Scientist: How does a helical minibinder hold on to a surface where acidic side chains lie beside exposed hydrophobic ones? The target is a DUF2442 domain-containing protein from a Gammaproteobacteria bacterium.

Target sequence: MPNKKYTLKTDLAIFEIKREPLGLWDLWVNSMPTLTFESPEGAANAVNEKRTGYAVWDNQEKEININFNSGNWEQSSDG

Starting binder: MSREERIAELMSEVRWWLEEAGVSDEELRRLYDEARRKLEENPDSPLYRAMYLVFREELFARGREEFRREAAQ

Modelled complex:
């Protein structure tokens, strides 16, 4: 199988968490990479905590309640 | 020369090529995706590692700049 990726579509951004060849996990926002994490859970937590590097997302006032394990993130093949 | 030194020299050559080529964001994305795939197939290749690292470096830099421009509006 190709590398896994996780996708979260929101009203402000499309987030992707993609594994890269050196074994880390990149957070992508609207098809542009922002940050790298040691786990997909770390990237997902950054989205929940509004620490993505994308100010439009990070500065919003509403509470984010997105759980990596609850199915909000859609798993697919990276392609 | 060491493997790390060889990779660094290759990265310098790839950086010069990339700067002169003047690739669009879309072209850079394709170069990055190809280099990533080639490195996955050839994990020990100094060339594909150098290409991947340089194209990744540039792609992340463009992403940061794009988000900076959006935040300034």
């Amino acid at each position: 199988m190709p590398n896994k990726k996780y996708t979260l579509k929101t009203d402000l951004a499309i987030f992707e968490i993609k594994r890269e060849p050196l074994g880390l996990w990149d957070l992508w926002v609207n098809s542009m990479p922002t940050l790298t994490f040691e786990s997909p859970e770390g990237a997902a937590n950054a989205v929940n905590e509004k620490r993505t590097g994308y100010a439009v997302w990070d500065n919003q006032e509403k509470e984010i309640n997105i759980n990596f394990n609850s199915g909000n993130w859609e798993q697919s093949s990276d392609g | 020369m060491s493997r790390e030194e060889r990779i660094a020299e290759l990265m310098s050559e790839v950086r010069w090529w990339l700067e002169e080529a003047g690739v669009s964001d879309e072209e850079l994305r394709r170069l990055y995706d190809e280099a990533r795939r080639k490195l996955e197939e050839n994990p020990d290749s100094p060339l594909y590692r150098a290409m991947y690292l340089v194209f990744r470096e540039e792609l992340f830099a463009r992403g940061r700049e794009e988000f900076r421009r959006e935040a300034a509006q």

Colleague: It has to cover greasy groups without stranding charges. Nothing here has been assayed: structures and effects on binding alike are a model's predictions. Substitutions are always in the binder, and the residues they contact are the target's.

Scientist: Take leucine 59 to tyrosine with phenylalanine 67 to aspartate, both in helix 3.

Colleague: Binder Leu59 rests on Trp28 and Pro33, while Phe67 covers Val29, Met32, Thr34 and Tyr54. This step is predicted to be very damaging. No reliable pose emerges, possibly because a carboxylate suits that largely nonpolar patch poorly.

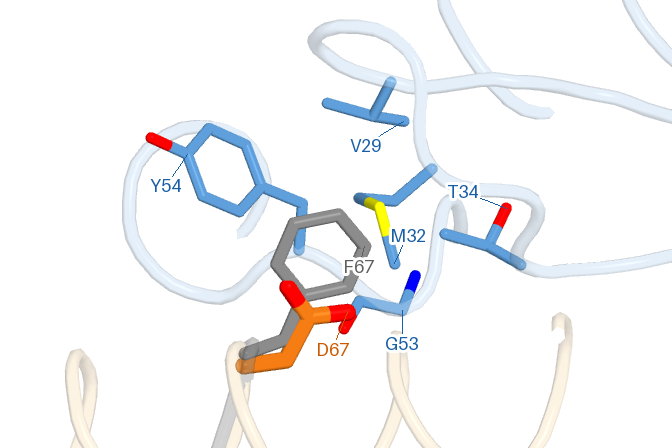
Phenylalanine 67 to aspartate, overlaid on the earlier pose, with the old side chain gray, the new orange, and target residues including Met32 and Tyr54 blue. The close-ups each come from a single predicted structure, whose polar contacts are dashed; the text goes by what most predictions agree on, which may be fewer bonds.

Scientist: From the start again, arginine 29 to phenylalanine and tyrosine 32 to methionine?

Colleague: Both original helix 2 residues lie against Trp28. The variant is less likely to bind, by the model. Its placement is uncertain, so contacts cannot say why.

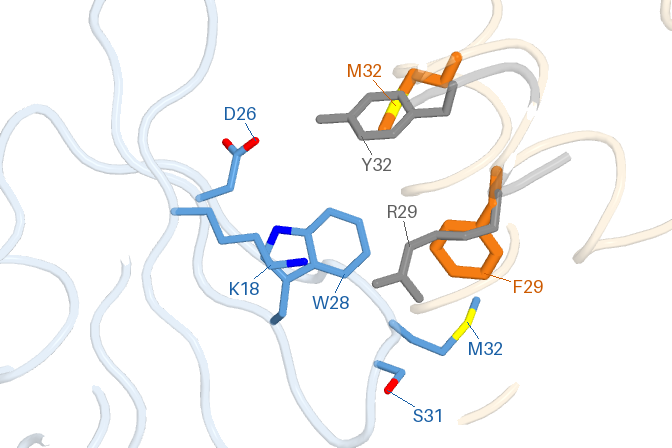
Arginine 29 to phenylalanine and tyrosine 32 to methionine, near target Trp28.

Scientist: What about glutamate 66 to arginine with phenylalanine 67 to alanine?

Colleague: Binder Glu66 has no steady partner, and Phe67 covers the patch around Met32. The modelled interface improves greatly, making this the running best. Arg66 reaches Met32 and Ala67 keeps Tyr54; binder Arg56 and Leu59 gain contacts, while Leu39 loses one. Less bulk may let the helix settle, though either substitution could be responsible.

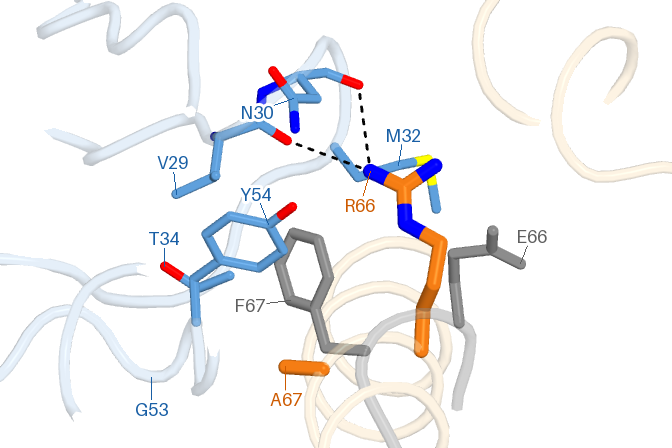
Phenylalanine 67 to alanine and glutamate 66 to arginine, near target Met32 and Tyr54.

Scientist: On that background, aspartate 25 to glutamate and arginine 66 to alanine?

Colleague: Binder Asp25, in helix 2, grazes Met32, which Arg66 leans on. The modelled interaction gets weaker. Glu25 now meets Met32 but Ala66 does not, perhaps a poor exchange.

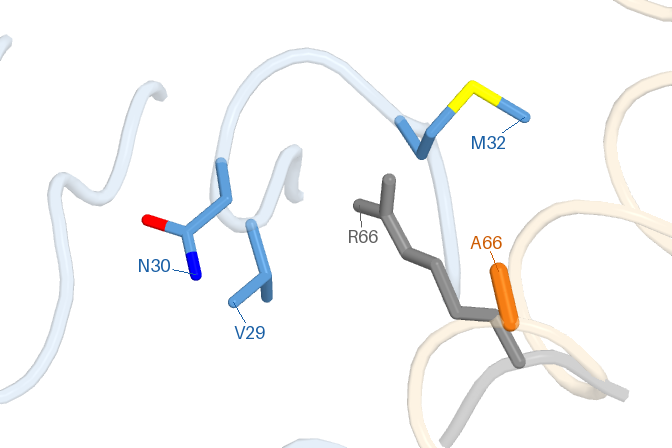
Arginine 66 to alanine, near target Met32.

Scientist: And tyrosine 52 to histidine with alanine 67 to methionine?

Colleague: In helix 3, Tyr52 hydrogen-bonds to Glu20 and covers Pro21 and Leu22; Ala67 touches Tyr54. The pair is predicted to diminish binding sharply. His52 keeps the same partners and Met67 adds Val29 and Thr34, but binder Arg56 slips off Glu20. Renewed bulk at 67 might shift the helix.

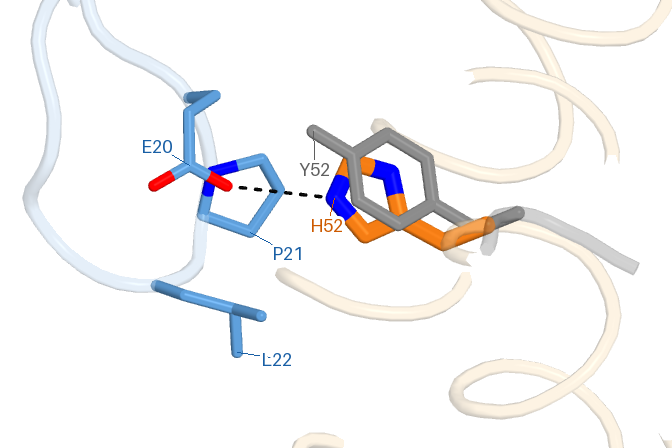
Tyrosine 52 to histidine, beside target Glu20, Pro21 and Leu22.

Scientist: How about tryptophan 16 to arginine and alanine 71 to glycine?

Colleague: Trp16, in helix 1, makes no lasting target contact; Ala71, near the end of helix 3, sits against Ala55. This step is predicted to be advantageous and becomes the running best. Arg16 also lacks a steady partner, and Gly71 only brushes Ala55 and Val56, so contacts leave the gain unexplained.

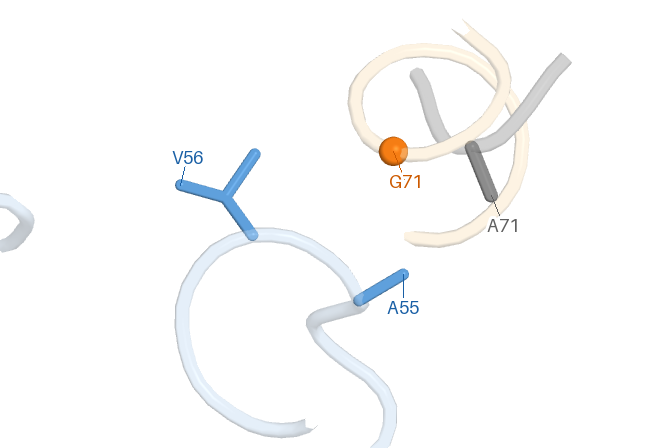
Alanine 71 to glycine, beside target Ala55 and Val56.

Scientist: Next, leucine 39 to alanine with alanine 67 to leucine?

Colleague: Leu39, in helix 2, skims Pro21 and Leu22, and Ala67 meets Tyr54. The modelled interface deteriorates badly. Ala39 loses touch, and Leu67 covers the patch phenylalanine once did, while binder Leu59 leaves Met32 and Glu70 leaves Tyr54. Filling that patch may disturb neighbouring packing.

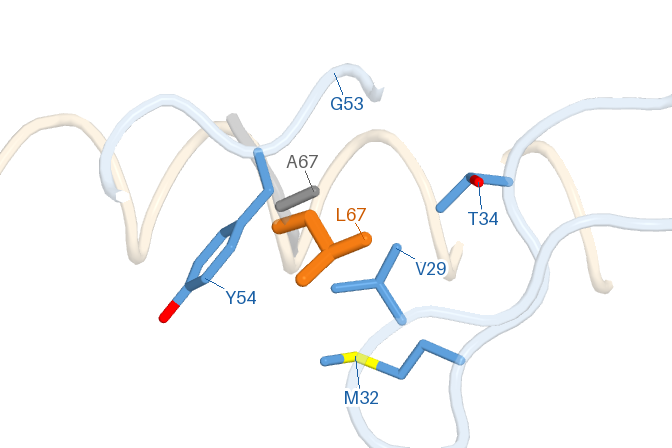
Alanine 67 to leucine, among target Val29, Met32, Thr34 and Tyr54.

Scientist: What of arginine 56 to methionine and glutamate 70 to arginine?

Colleague: In helix 3, Arg56 forms a salt bridge with Asp26, hydrogen-bonds to Thr36 and touches Glu20; Glu70 lies on Tyr54. By the model, this variant is far less likely to bind. It finds no dependable pose, plausibly because methionine offers the acidic cluster neither charge nor a hydrogen-bond donor.

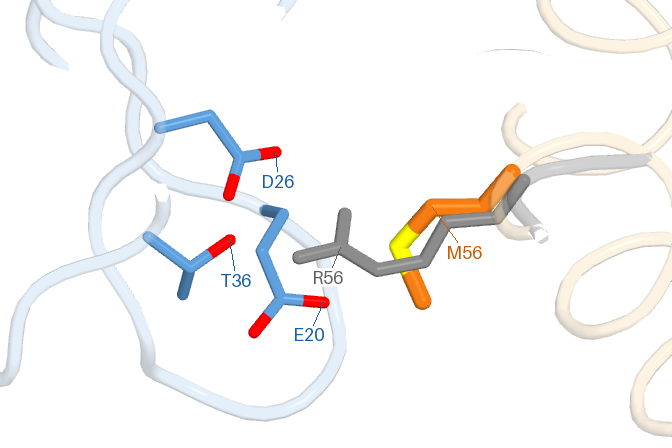
Arginine 56 to methionine, overlaid on the earlier pose, near target Glu20, Asp26 and Thr36.

Scientist: Leucine 53 to glutamate with arginine 56 to tyrosine?

Colleague: Binder Leu53 lightly touches Leu22, a helical turn from where Arg56 pairs with Asp26. The modelled interaction gets much weaker. The pose is unresolved, but removing a cation and adding an anion near two target acids is probably unfavorable.

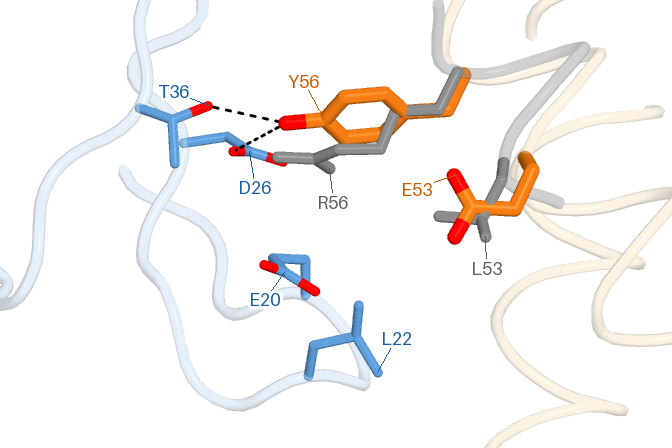
Arginine 56 to tyrosine and leucine 53 to glutamate, near target Glu20, Leu22 and Asp26.

Scientist: Suppose arginine 56 to tyrosine comes with phenylalanine 60 to glutamate.

Colleague: Beside the Arg56 salt bridge, binder Phe60 spreads over Asp26, Pro33, Thr34 and Leu35. The combination is predicted to be severely damaging. No trustworthy arrangement appears; it probably sacrifices both charge pairing and aromatic packing.

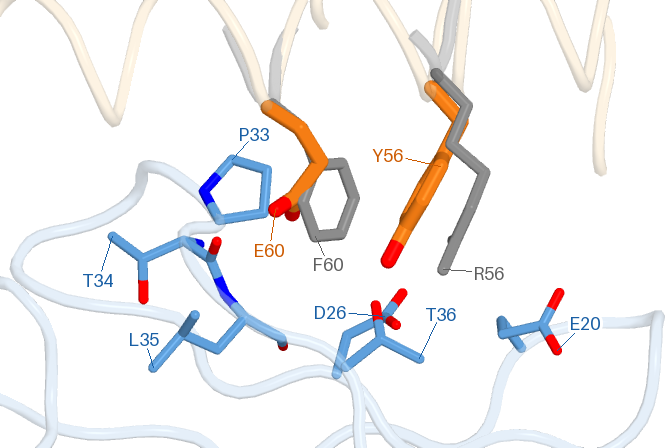
Phenylalanine 60 to glutamate and arginine 56 to tyrosine, overlaid on the earlier pose, near target Asp26, Pro33 and Thr36.

Scientist: Or arginine 56 to tyrosine with arginine 62 to phenylalanine?

Colleague: Binder Arg62 only grazes Met32, whereas Arg56 engages the acids. This is predicted to diminish binding greatly, again leaving no clear pose. Every variant lacking a positive charge at 56 fares badly, which implicates that charge, although each carries a second substitution.

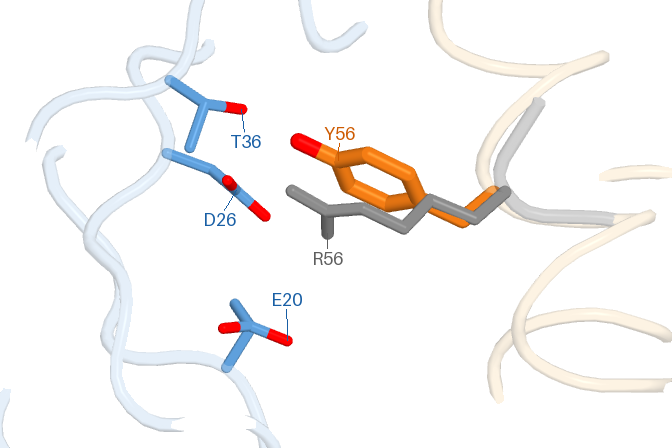
Arginine 56 to tyrosine, overlaid on the earlier pose, facing target Glu20, Asp26 and Thr36.

Scientist: What happens with leucine 39 to lysine and phenylalanine 60 to leucine?

Colleague: Binder Leu39 brushes Pro21 and Leu22, while Phe60 spans Asp26 and the strand from Pro33 to Leu35. The modelled interface deteriorates sharply. Lys39 just reaches Pro21, and Leu60 keeps only Pro33 and Thr34. Leucine may be too small to replace the ring, and a new salt bridge from binder Arg36 to Asp78 does not compensate.

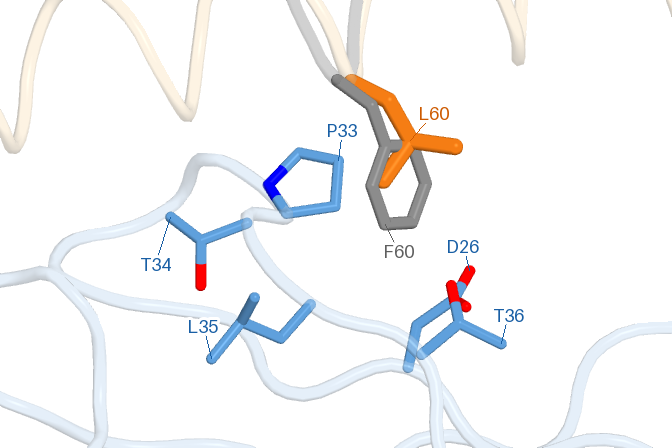
Phenylalanine 60 to leucine, over target Asp26, Pro33, Thr34 and Leu35.

Scientist: And arginine 56 to lysine with glutamate 70 to methionine?

Colleague: Binder Arg56 bridges to Asp26 but merely touches Glu20; Glu70 rests on Tyr54. This step is predicted to boost binding, giving a new running best. Lys56 forms salt bridges with both acids and keeps the Thr36 hydrogen bond, while Met70 covers Met32 and Tyr54. Either could help, and packing shifts elsewhere too: binder Leu53 gains Leu22 as Tyr32 loses Trp28.

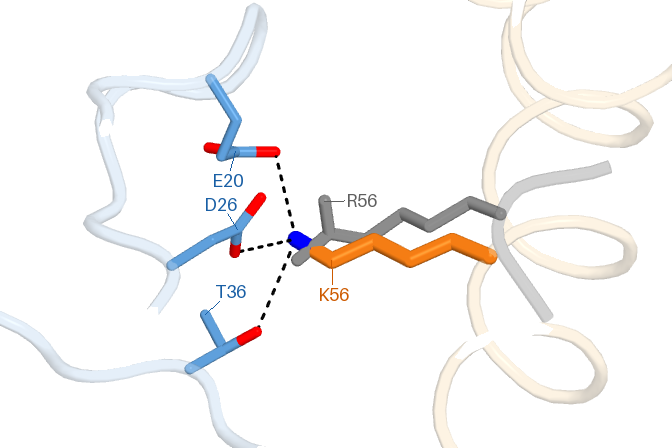
Arginine 56 to lysine, facing target Glu20, Asp26 and Thr36.

Scientist: From there, arginine 66 to methionine and arginine 68 to isoleucine?

Colleague: Binder Arg66 leans on Met32, and Arg68 skims Gly53 and Ala55. The modelled interaction gets weaker. Met66 retains Met32 and Ile68 grazes Gly53, so local contacts explain little. Binder Leu53 leaves Leu22 and Arg29 approaches the like-charged Lys18, which may contribute.

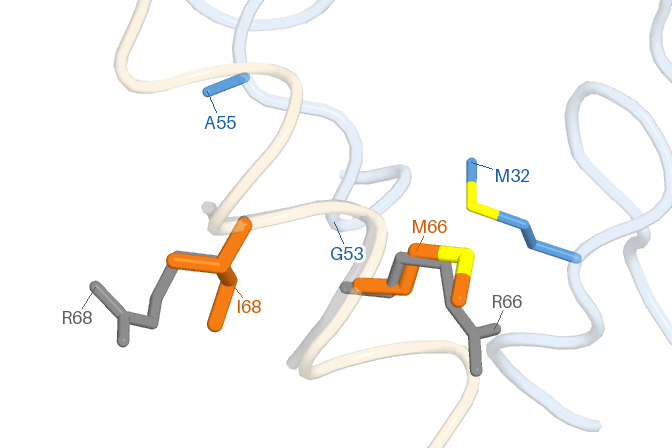
Arginine 66 to methionine and arginine 68 to isoleucine, near target Met32, Gly53 and Ala55.

Scientist: Tyrosine 52 to phenylalanine with arginine 66 to alanine?

Colleague: Binder Tyr52 hydrogen-bonds to Glu20, and Arg66 contacts Met32. The pair is predicted to be tolerated, with about no change, so the running best stays. Phe52 loses the hydrogen bond but lies against Glu20, Pro21 and Leu22; Ala66 scarcely reaches Met32. The ring seems to matter more than its hydroxyl, and Arg66 may be dispensable once Met70 covers Met32.

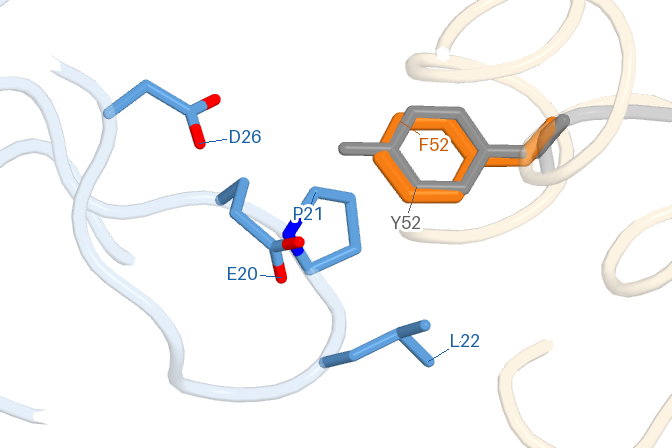
Tyrosine 52 to phenylalanine, beside target Glu20, Pro21 and Leu22.

Scientist: How about arginine 29 to glutamate and lysine 56 to arginine?

Colleague: Binder Arg29 lies against Trp28, and Lys56 pairs with both acids. The model makes this variant less likely to bind. Arg56 keeps both salt bridges, but Glu29 loses Trp28, and binder Leu53 and Phe60 shed some packing. Losing a cation beside an aromatic ring could matter, though the substitutions cannot be separated.

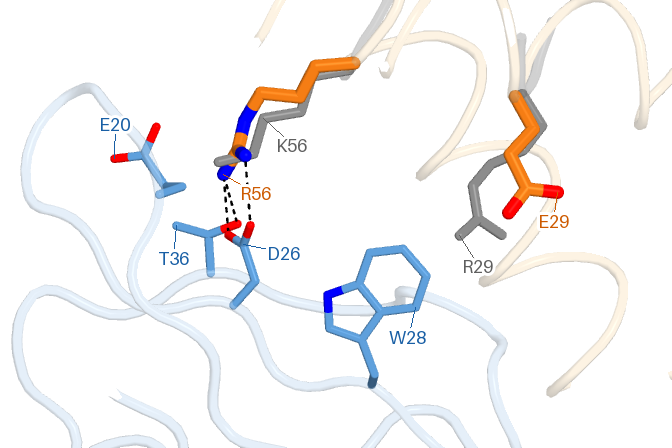
Lysine 56 to arginine and arginine 29 to glutamate, near target Glu20, Asp26 and Trp28.

Scientist: And leucine 59 to methionine with phenylalanine 60 to threonine?

Colleague: Both original residues touch Pro33, with Phe60 also covering Asp26, Thr34 and Leu35. The step is predicted to be highly damaging. Met59 keeps Pro33; Thr60 hydrogen-bonds to that proline's backbone and touches Thr34. The new bond apparently cannot replace the ring's broad coverage.

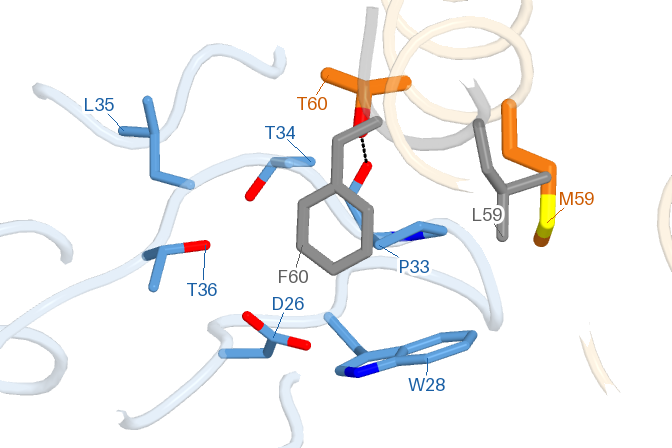
Phenylalanine 60 to threonine and leucine 59 to methionine, near target Pro33, Thr34 and Leu35.

Scientist: Which design ranks highest overall?

Colleague: The one carrying Arg16, Lys56, Arg66, Ala67, Met70 and Gly71. By the model, it is far more likely to bind than the start, and its interface is confidently predicted.

Its sequence: MSREERIAELMSEVRRWLEEAGVSDEELRRLYDEARRKLEENPDSPLYRAMYLVFKEELFARGRERARRMGAQ

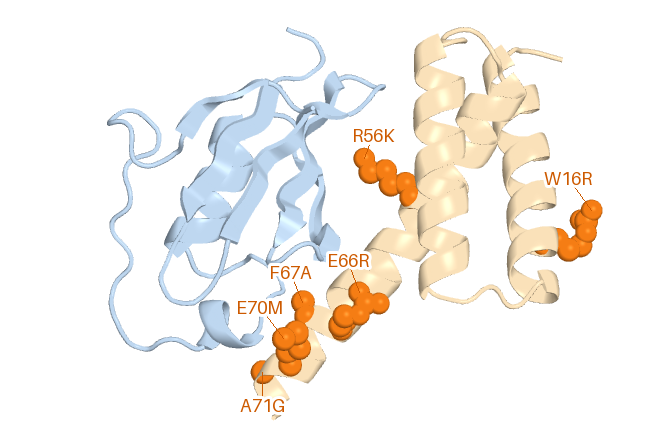
The whole final complex, target pale blue and binder pale orange, with side chains that differ from the start as orange spheres.

Scientist: So what does this target want from a binder?

Colleague: With the caution that substitutions come in pairs, the predictions favor a cation flanked by aromatic rings along helix 3. That means lysine or arginine at 56 for target Glu20, Asp26 and Thr36, phenylalanine at 60 across Pro33 to Leu35, and tyrosine or phenylalanine at 52 over Pro21 and Leu22. They also favor a small alanine at 67 with methionine at 70 against Met32 and Tyr54, and arginine at 29 beside Trp28. They disfavor a neutral residue at 56, smaller or acidic ones at 60, and bulk or negative charge at 67.